# Design review of a minibinder against an octanoyltransferase

Target, the octanoyltransferase from Candidatus Marinimicrobia: MKTLTLWTPGLVEYGKAWDAQKQIHALRREGKIGDTLILLEHPHVYTIGRHGDRSNILFDEEMLREKGISVYHIDRGGDVTYHGPGQLVGYPIFHYKNLGFSTRRFVHSIEEVVIITLARFGLTAKRDPLYPGVWVGLNKICAIGLRVIDGVSMHGFALNLRTDPAYFGGIIACGIQNRGVTSMEKEIEKQGNPLPDQKTVISELTTTFKKVYGFHRIQSFSDTSSVPGLS

Starting minibinder, 84 residues: MVELYKYAIKMYLKDPKIPYSVLKDMVYHVDYEDDDEELEKLEKKLKIILENFKKGGYTEEEFEKKLKEFLKELEEYEKKKEKQ

Computed backbone of the complex, before any changes:
Amino acid sequence: MKTLTLWTPGLVEYGKAWDAQKQIHALRREGKIGDTLILLEHPHVYTIGRHGDRSNILFDEEMLREKGISVYHIDRGGDVTYHGPGQLVGYPIFHYKNLGFSTRRFVHSIEEVVIITLARFGLTAKRDPLYPGVWVGLNKICAIGLRVIDGVSMHGFALNLRTDPAYFGGIIACGIQNRGVTSMEKEIEKQGNPLPDQKTVISELTTTFKKVYGFHRIQSFSDTSSVPGLS
Amino acid sequence: MVELYKYAIKMYLKDPKIPYSVLKDMVYHVDYEDDDEELEKLEKKLKIILENFKKGGYTEEEFEKKLKEFLKELEEYEKKKEKQ
Repeated sequence: MKTLTLWTPGLVEYGKAWDAQKQIHALRREGKIGDTLILLEHPHVYTIGRHGDRSNILFDEEMLREKGISVYHIDRGGDVTYHGPGQLVGYPIFHYKNLGFSTRRFVHSIEEVVIITLARFGLTAKRDPLYPGVWVGLNKICAIGLRVIDGVSMHGFALNLRTDPAYFGGIIACGIQNRGVTSMEKEIEKQGNPLPDQKTVISELTTTFKKVYGFHRIQSFSDTSSVPGLS
Repeated sequence: MVELYKYAIKMYLKDPKIPYSVLKDMVYHVDYEDDDEELEKLEKKLKIILENFKKGGYTEEEFEKKLKEFLKELEEYEKKKEKQ
């Protein structure tokens, strides 16, 4: 019986969510808890991955303070990215090798979950052969960056529901020319259709995670004190 | 991880017009740690190859040669793991 633990705490400060990821990741590595998916939002933050550089954040300290943007140097793969209100962030803390995935196939499967989910809202999205993430045309709608220790992932993906694109203007994304950023709001608006609320997107994401990874049951929590692996 | 490294290297070798920053991101969007010492040595070697190219220590031809040689090492590692 494979159970997915789902934690949906709402808006959480980046540092607190990172501490939670580390606790859950350690216990998953030890085999003390099952696979966990965190779906949440963060207040405005730029994160600098292990291969990133502060110089890829274009705003100086004064501008960061004025805009209310925190900065974290973190252990994620990749360079700089943005999180903020309107972006649904997902952290699959999975022992993906036990699920039968190579690392490359696991990244591919996260992209697949997002592509399937977006299709349910009428959006045709795809992978790019060179650029990780999920794309609508030449515009990234979902970023992906991971850290893996002993076959257990942390960090994950960031899906733009109604993300303010101006905050991406404060960072240099890895040397990408003729590529942009988009959101579900922007793409669905082009179709004249109503934008689904976040709860609906979470529900479809969760259903798709269940199918793609073969989970038999989902055990959901919104309160931190009840989540397995957190104290 | 070997699959991801091989994919990135093969894509670059097909089209060396791909900017270094794109190749770097293809290699590093997953940060990976395992207690496999042989893989760890391969990962350190790849890092050195990439850094030397960035610093201007290789011509384009030398870099491509280094990547082709490294690709063979990755394939040898895979063969060893298949037999274990």

The site centred on the target strand from I144 to I149, which paired with a short strand of the binder. The binder's first helix lay near target S102 to R104 and the loop from P129 to P132, while its second helix reached from that loop to target H51 and G78.

All structures and binding outcomes here were computational estimates, and none was measured. Each mutant was made from and compared with the parent sequence, meaning the best design at that point.

## The binder strand and the segment leading into it

V30T, in the binder strand, was predicted to be strongly affinity-reducing. The valine had rested against target L146, and the mutant could not be placed reliably on the target. Threonine is similar in shape but trades a methyl for a hydroxyl, which suggested that this spot needed a nonpolar group.

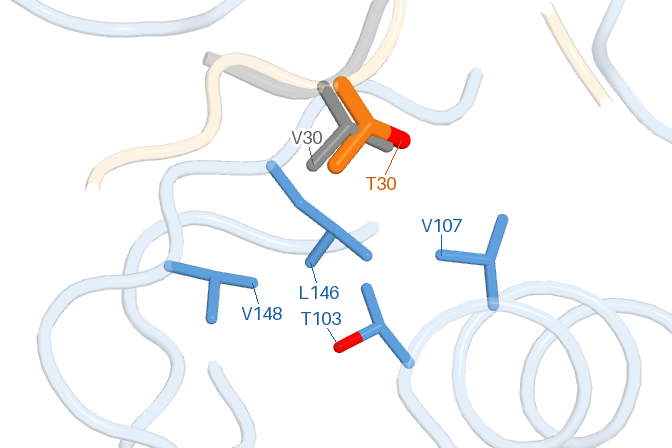
V30T near target T103, V107, L146 and V148, with the old side chain in gray, the new one in orange and target residues in blue. Throughout, dashed lines are the polar contacts of just the one model drawn; only those that persist from model to model count as bonds in the text.

With I18F, in the loop between the binder's first two helices, predicted binding fell sharply. Isoleucine had packed against target L130, whereas phenylalanine gave no dependable bound arrangement. Both are hydrophobic, so the ring's size or shape was the likelier problem.

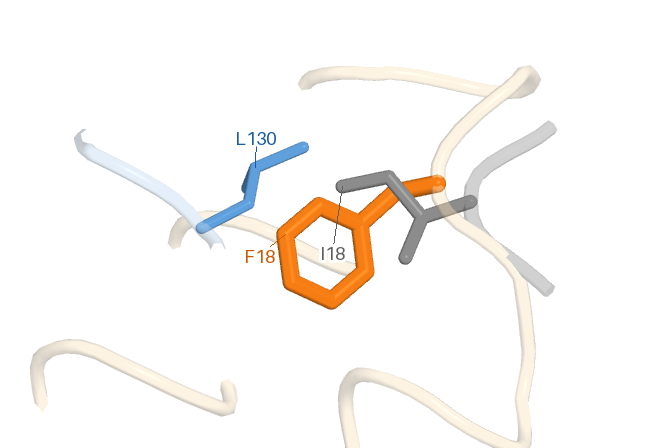
I18F overlaid on the parent pose, beside target L130.

The Y28E mutant, in the second helix, showed a large loss of predicted affinity. Tyrosine had leaned on target H51 while its backbone hydrogen-bonded to that of target G78. With glutamate the docking became uncertain, perhaps because a charged, flexible chain could not replace the ring's flat surface.

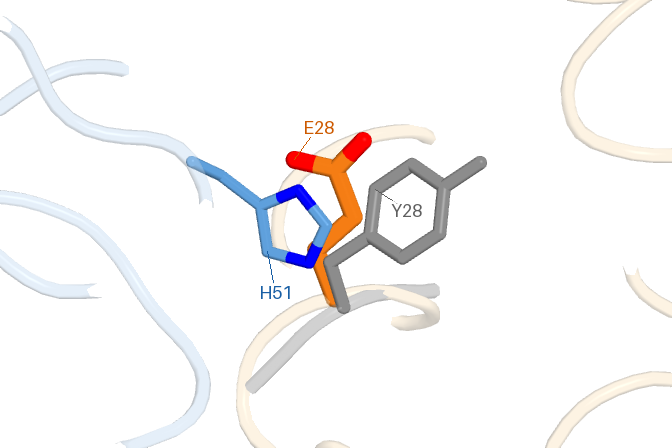
Y28E beside target H51.

Y32S, in the strand, was predicted to strengthen binding. Tyrosine had hydrogen-bonded to target K97 and packed against target V148, which serine only grazed. However, binder V30 now reached V148 and binder D35 gained a backbone hydrogen bond to target D150, although binder D25 left target C174. The smaller residue may have let the strands settle together more closely. Y32S entered the parent sequence.

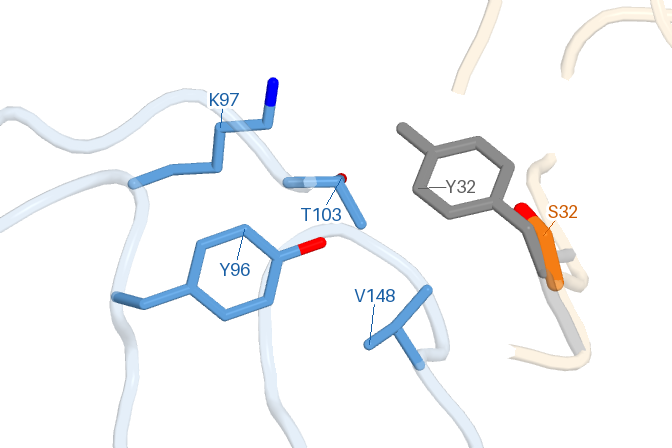
Y32S among target Y96, K97, T103 and V148.

## The helices against the target loops and R104

Y7L, in the first helix, was computed to be affinity-reducing. Tyrosine had packed against target R104 and P129 and hydrogen-bonded to the P129 backbone, while leucine merely brushed R104. New contacts from binder L4 to target R104 and binder D25 to target P132 apparently did not make up for the ring's reach and its hydroxyl.

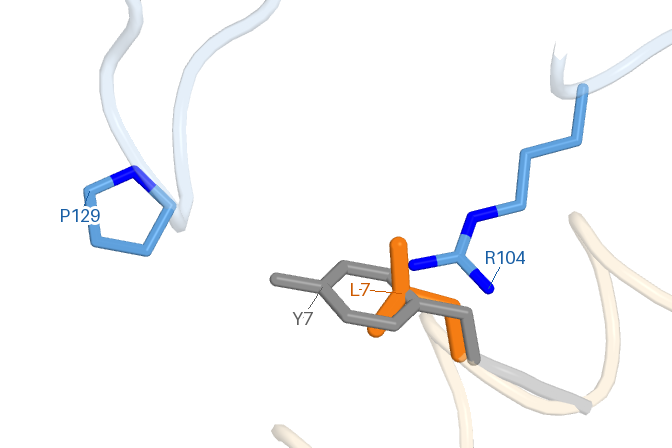
Y7L with target R104 and P129.

Under V22E, in the second helix, modelled binding dropped steeply. Valine had touched target Y131 and G175. Glutamate kept the Y131 packing and added a hydrogen bond to it, but lost G175. The cost of partly burying a charge probably outweighed the new bond.

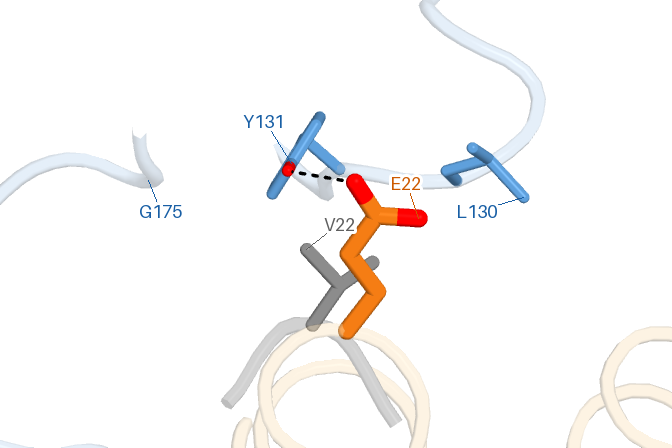
V22E near target L130, Y131 and G175.

The neighbouring replacement S21Y gave roughly the same predicted affinity as the parent sequence. Serine had contacted target C174. Tyrosine instead lay on target G175 and hydrogen-bonded to its backbone, while binder D25 regained C174. These contacts brought no evident benefit, and serine was retained.

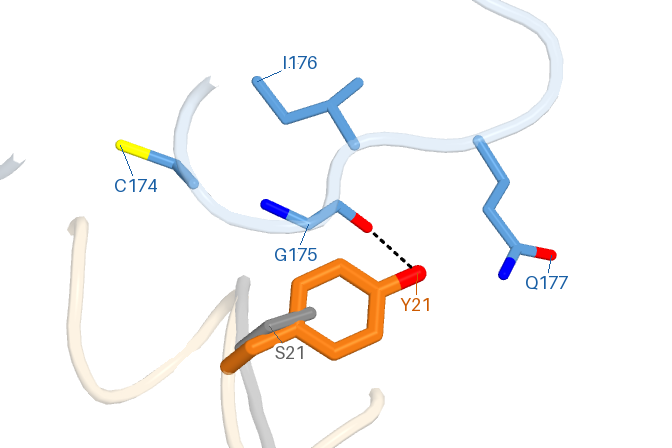
S21Y alongside target C174, G175, I176 and Q177.

M11L, in the first helix, weakened binding in the model. Both side chains packed against target L130, so the contacts did not explain the difference. The longer, more flexible methionine may simply have fitted that surface better.

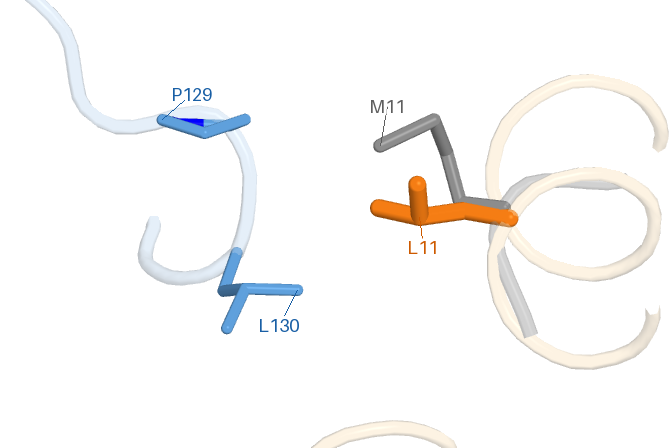
M11L beside target P129 and L130.

L4A, near the start of the same helix, was predicted to be strongly affinity-reducing. Leucine had made only glancing contact with target R104, yet the alanine mutant had no reliable binding mode. So light a contact hardly accounted for the loss, and leucine may also have supported the helix's position.

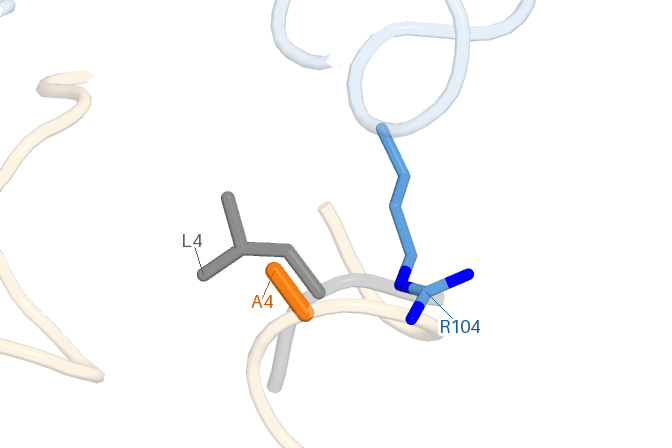
L4A next to target R104.

## The two ends of the binder strand

With D35S, in the loop after the strand, predicted binding went up. Aspartate had made a backbone hydrogen bond to target D150, but also held a negative charge close to it. Serine kept that bond and added another to D150, plausibly turning a repulsion into a favourable polar contact. D35S joined Y32S in the parent sequence.

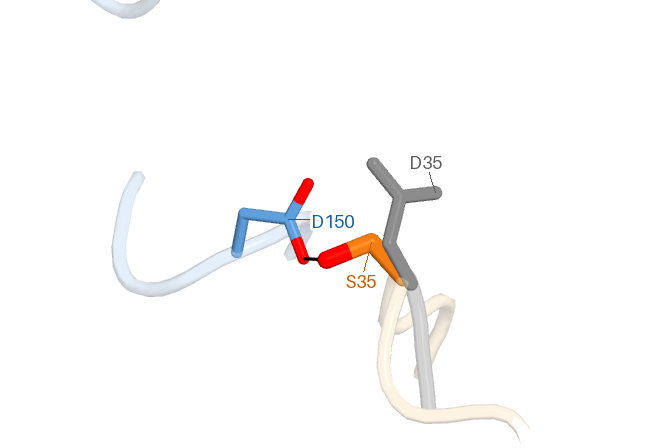
D35S beside target D150.

The D34I mutant, in the same loop, showed a large predicted loss of affinity. This aspartate also sat near the like charge of target D150, but isoleucine left the complex without a trustworthy pose. The contacts offered no explanation, though a branched hydrophobic residue may have suited the loop's shape or exposure poorly.

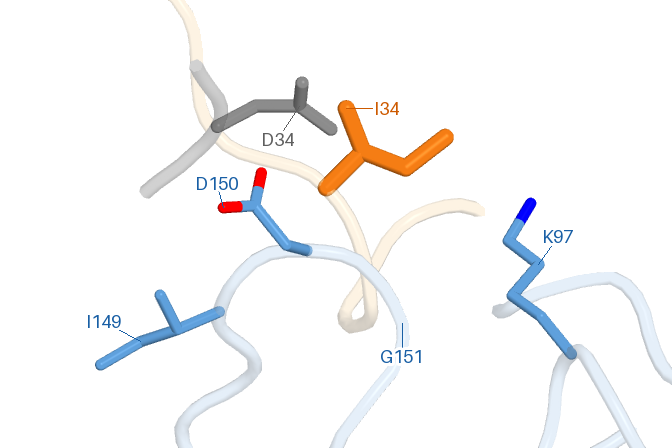
D34I overlaid on the parent pose, with target K97, I149, D150 and G151.

Y28K, in the helix just before the strand, was expected to weaken binding greatly. Lysine preserved both the packing on target H51 and the backbone bond to target G78. However, binder K24 and D31 lost their hydrogen bonds to H51, and binder V22 lost target G175. Together with Y28E, this suggested that the ring organised the area around H51 in a way that neither charged chain could.

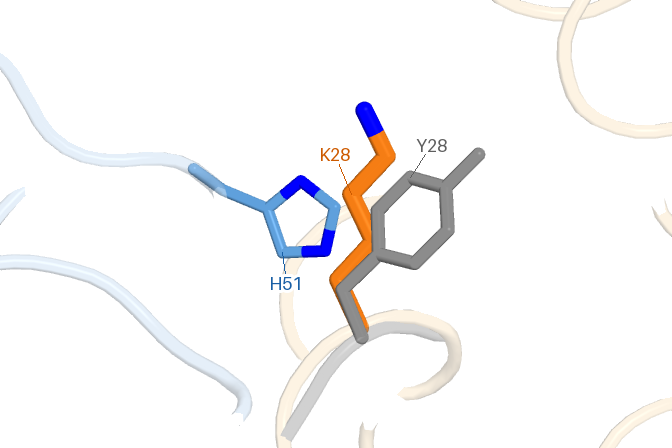
Y28K next to target H51.

## The edges at target R147 and T103

E33N, in the binder strand, was computed to be affinity-reducing. Glutamate had formed a salt bridge with target R147, packed against I149 and made backbone bonds to V148 and D150. Asparagine kept only the V148 bond, and binder V22 lost target G175. The shorter, neutral side chain seemed to anchor the strand's end less well.

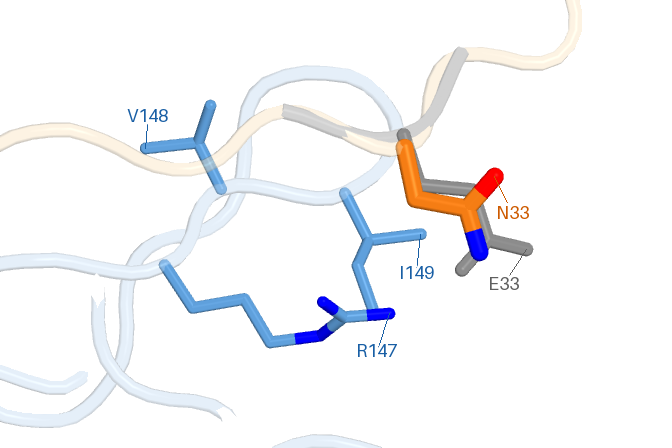
E33N with target R147, V148 and I149.

With E33S, predicted binding declined sharply. Serine kept the contacts with target V148 and I149 but offered R147 a hydrogen bond in place of the salt bridge. Its backbone bond to target D150 vanished, as did the bonds from binder S35 to D150. New packing by binder L4, V22 and D34 apparently could not offset this loosening.

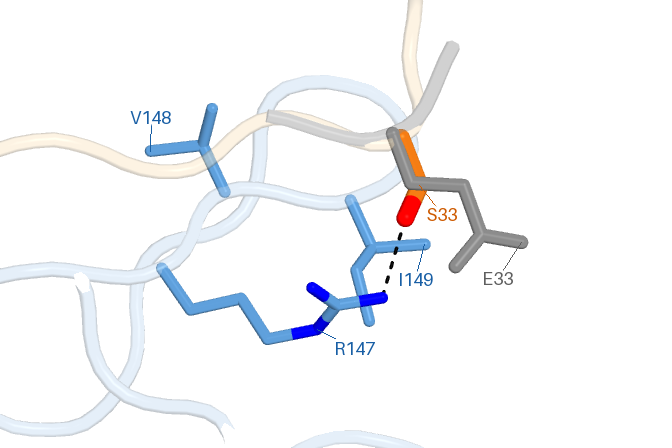
E33S near target R147, V148 and I149.

The L4F mutant, in the first helix, had a large loss of modelled affinity. Where leucine had skimmed target R104, phenylalanine pressed against T103, R104 and V107. Other new contacts appeared, including a salt bridge from binder E33 to target R50, but binder M1, V22 and V30 lost their packing on target T103, G175 and V148, respectively. The ring may have gained its contacts by shifting the rest of the binder.

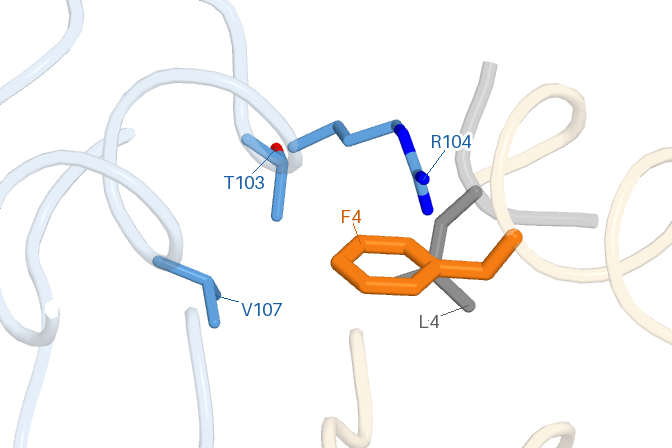
L4F among target T103, R104 and V107.

E33Y, back on the strand, was predicted to weaken binding. Tyrosine retained the backbone bonds to target V148 and D150 and the packing on I149. The salt bridge to target R147 was gone, as was the contact of binder V22 with target G175. Every replacement tried at position 33 removed the charge and fared worse, which pointed to the salt bridge as a real contributor.

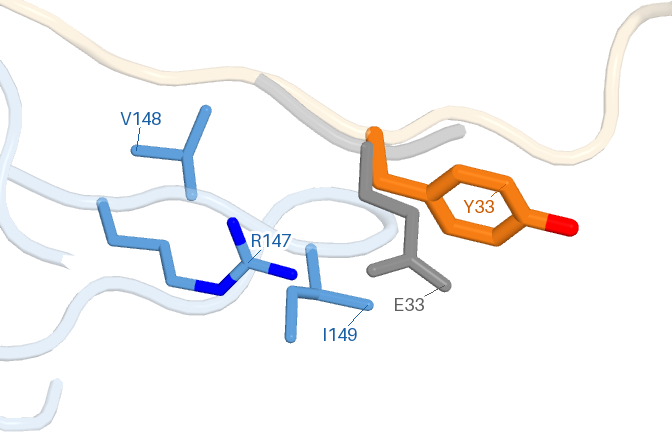
E33Y beside target R147, V148 and I149.

## The binder's N-terminus

E3D, in the first helix, was predicted to be affinity-enhancing. Aspartate kept glutamate's hydrogen bond to target S102 and its packing on R104, and added a bond to the R104 backbone. Binder V30 also gained target T103. The shorter side chain probably placed its carboxylate well at the start of the target helix, where free backbone amides favour a negative charge. E3D was carried into the parent sequence.

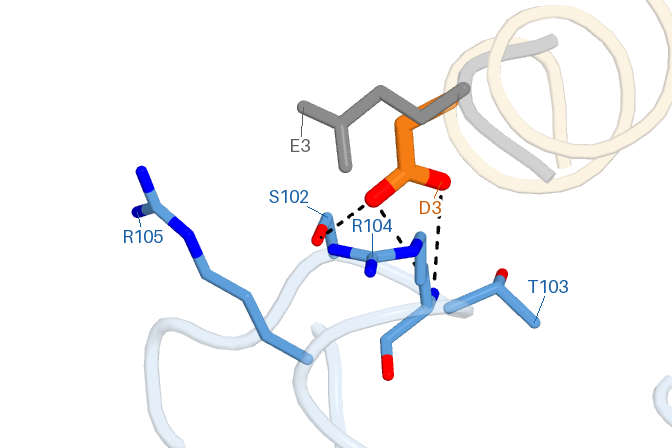
E3D with target S102, T103, R104 and R105.

With L4I, computed binding stayed about where it was. Isoleucine packed against target T103 and R104, which leucine had touched only lightly. Set beside alanine and phenylalanine, it suggested that a medium aliphatic size mattered more here than added contact. Leucine was retained.

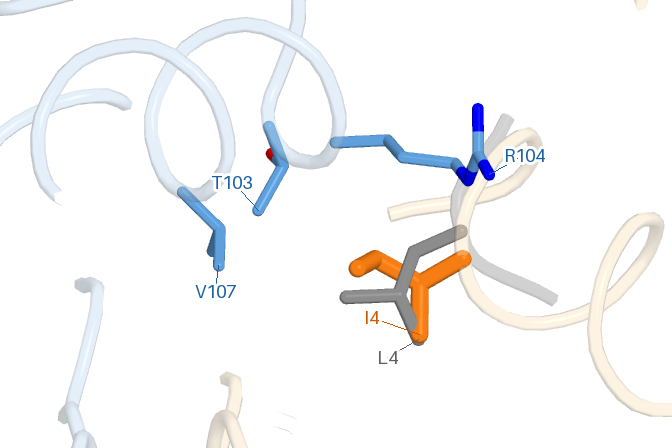
L4I near target T103, R104 and V107.

## The whole interface

The best design was E3D/Y32S/D35S, which had a confidently modelled interface and was predicted to bind far better than the starting minibinder.

Its sequence: MVDLYKYAIKMYLKDPKIPYSVLKDMVYHVDSEDSDEELEKLEKKLKIILENFKKGGYTEEEFEKKLKEFLKELEEYEKKKEKQ

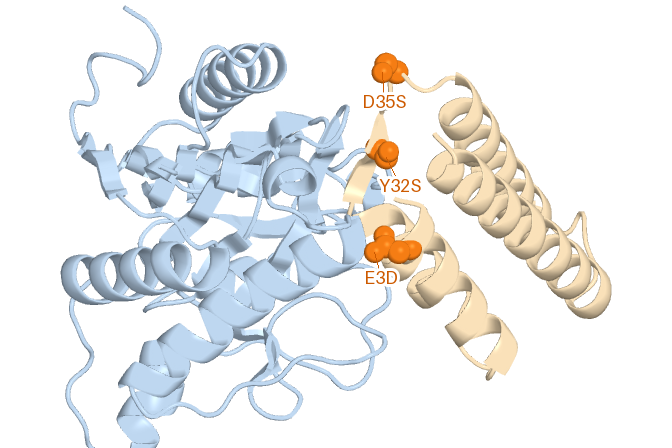
The whole final complex, with the target in pale blue, the binder in pale orange and the E3D/Y32S/D35S side chains as orange spheres.

The predictions favoured a binder strand paired with target L146 to D150, carrying a nonpolar valine at position 30, a small serine at 32 and a glutamate at 33 for target R147. Binder D31 formed salt bridges with target R50 and R147 but was never varied. Beyond the strand, serine was preferred at 35 opposite target D150, while aspartate did far better than isoleucine at 34.

Elsewhere on the binder, they favoured aspartate at 3 against the start of the target helix, leucine or isoleucine at 4, and tyrosines at 7 and 28. Binder M11, I18 and V22 supplied a hydrophobic surface for target L130 and Y131.

The changes to avoid, on these predictions, were polarity at binder positions 22 and 30, charge at 28, loss of charge at 33, leucine at 7 or 11, alanine at 4, and a bulky ring at 4 or 18. Extra contacts alone were a poor guide, since each predicted gain came from a smaller polar side chain accompanied by a new hydrogen bond to the target.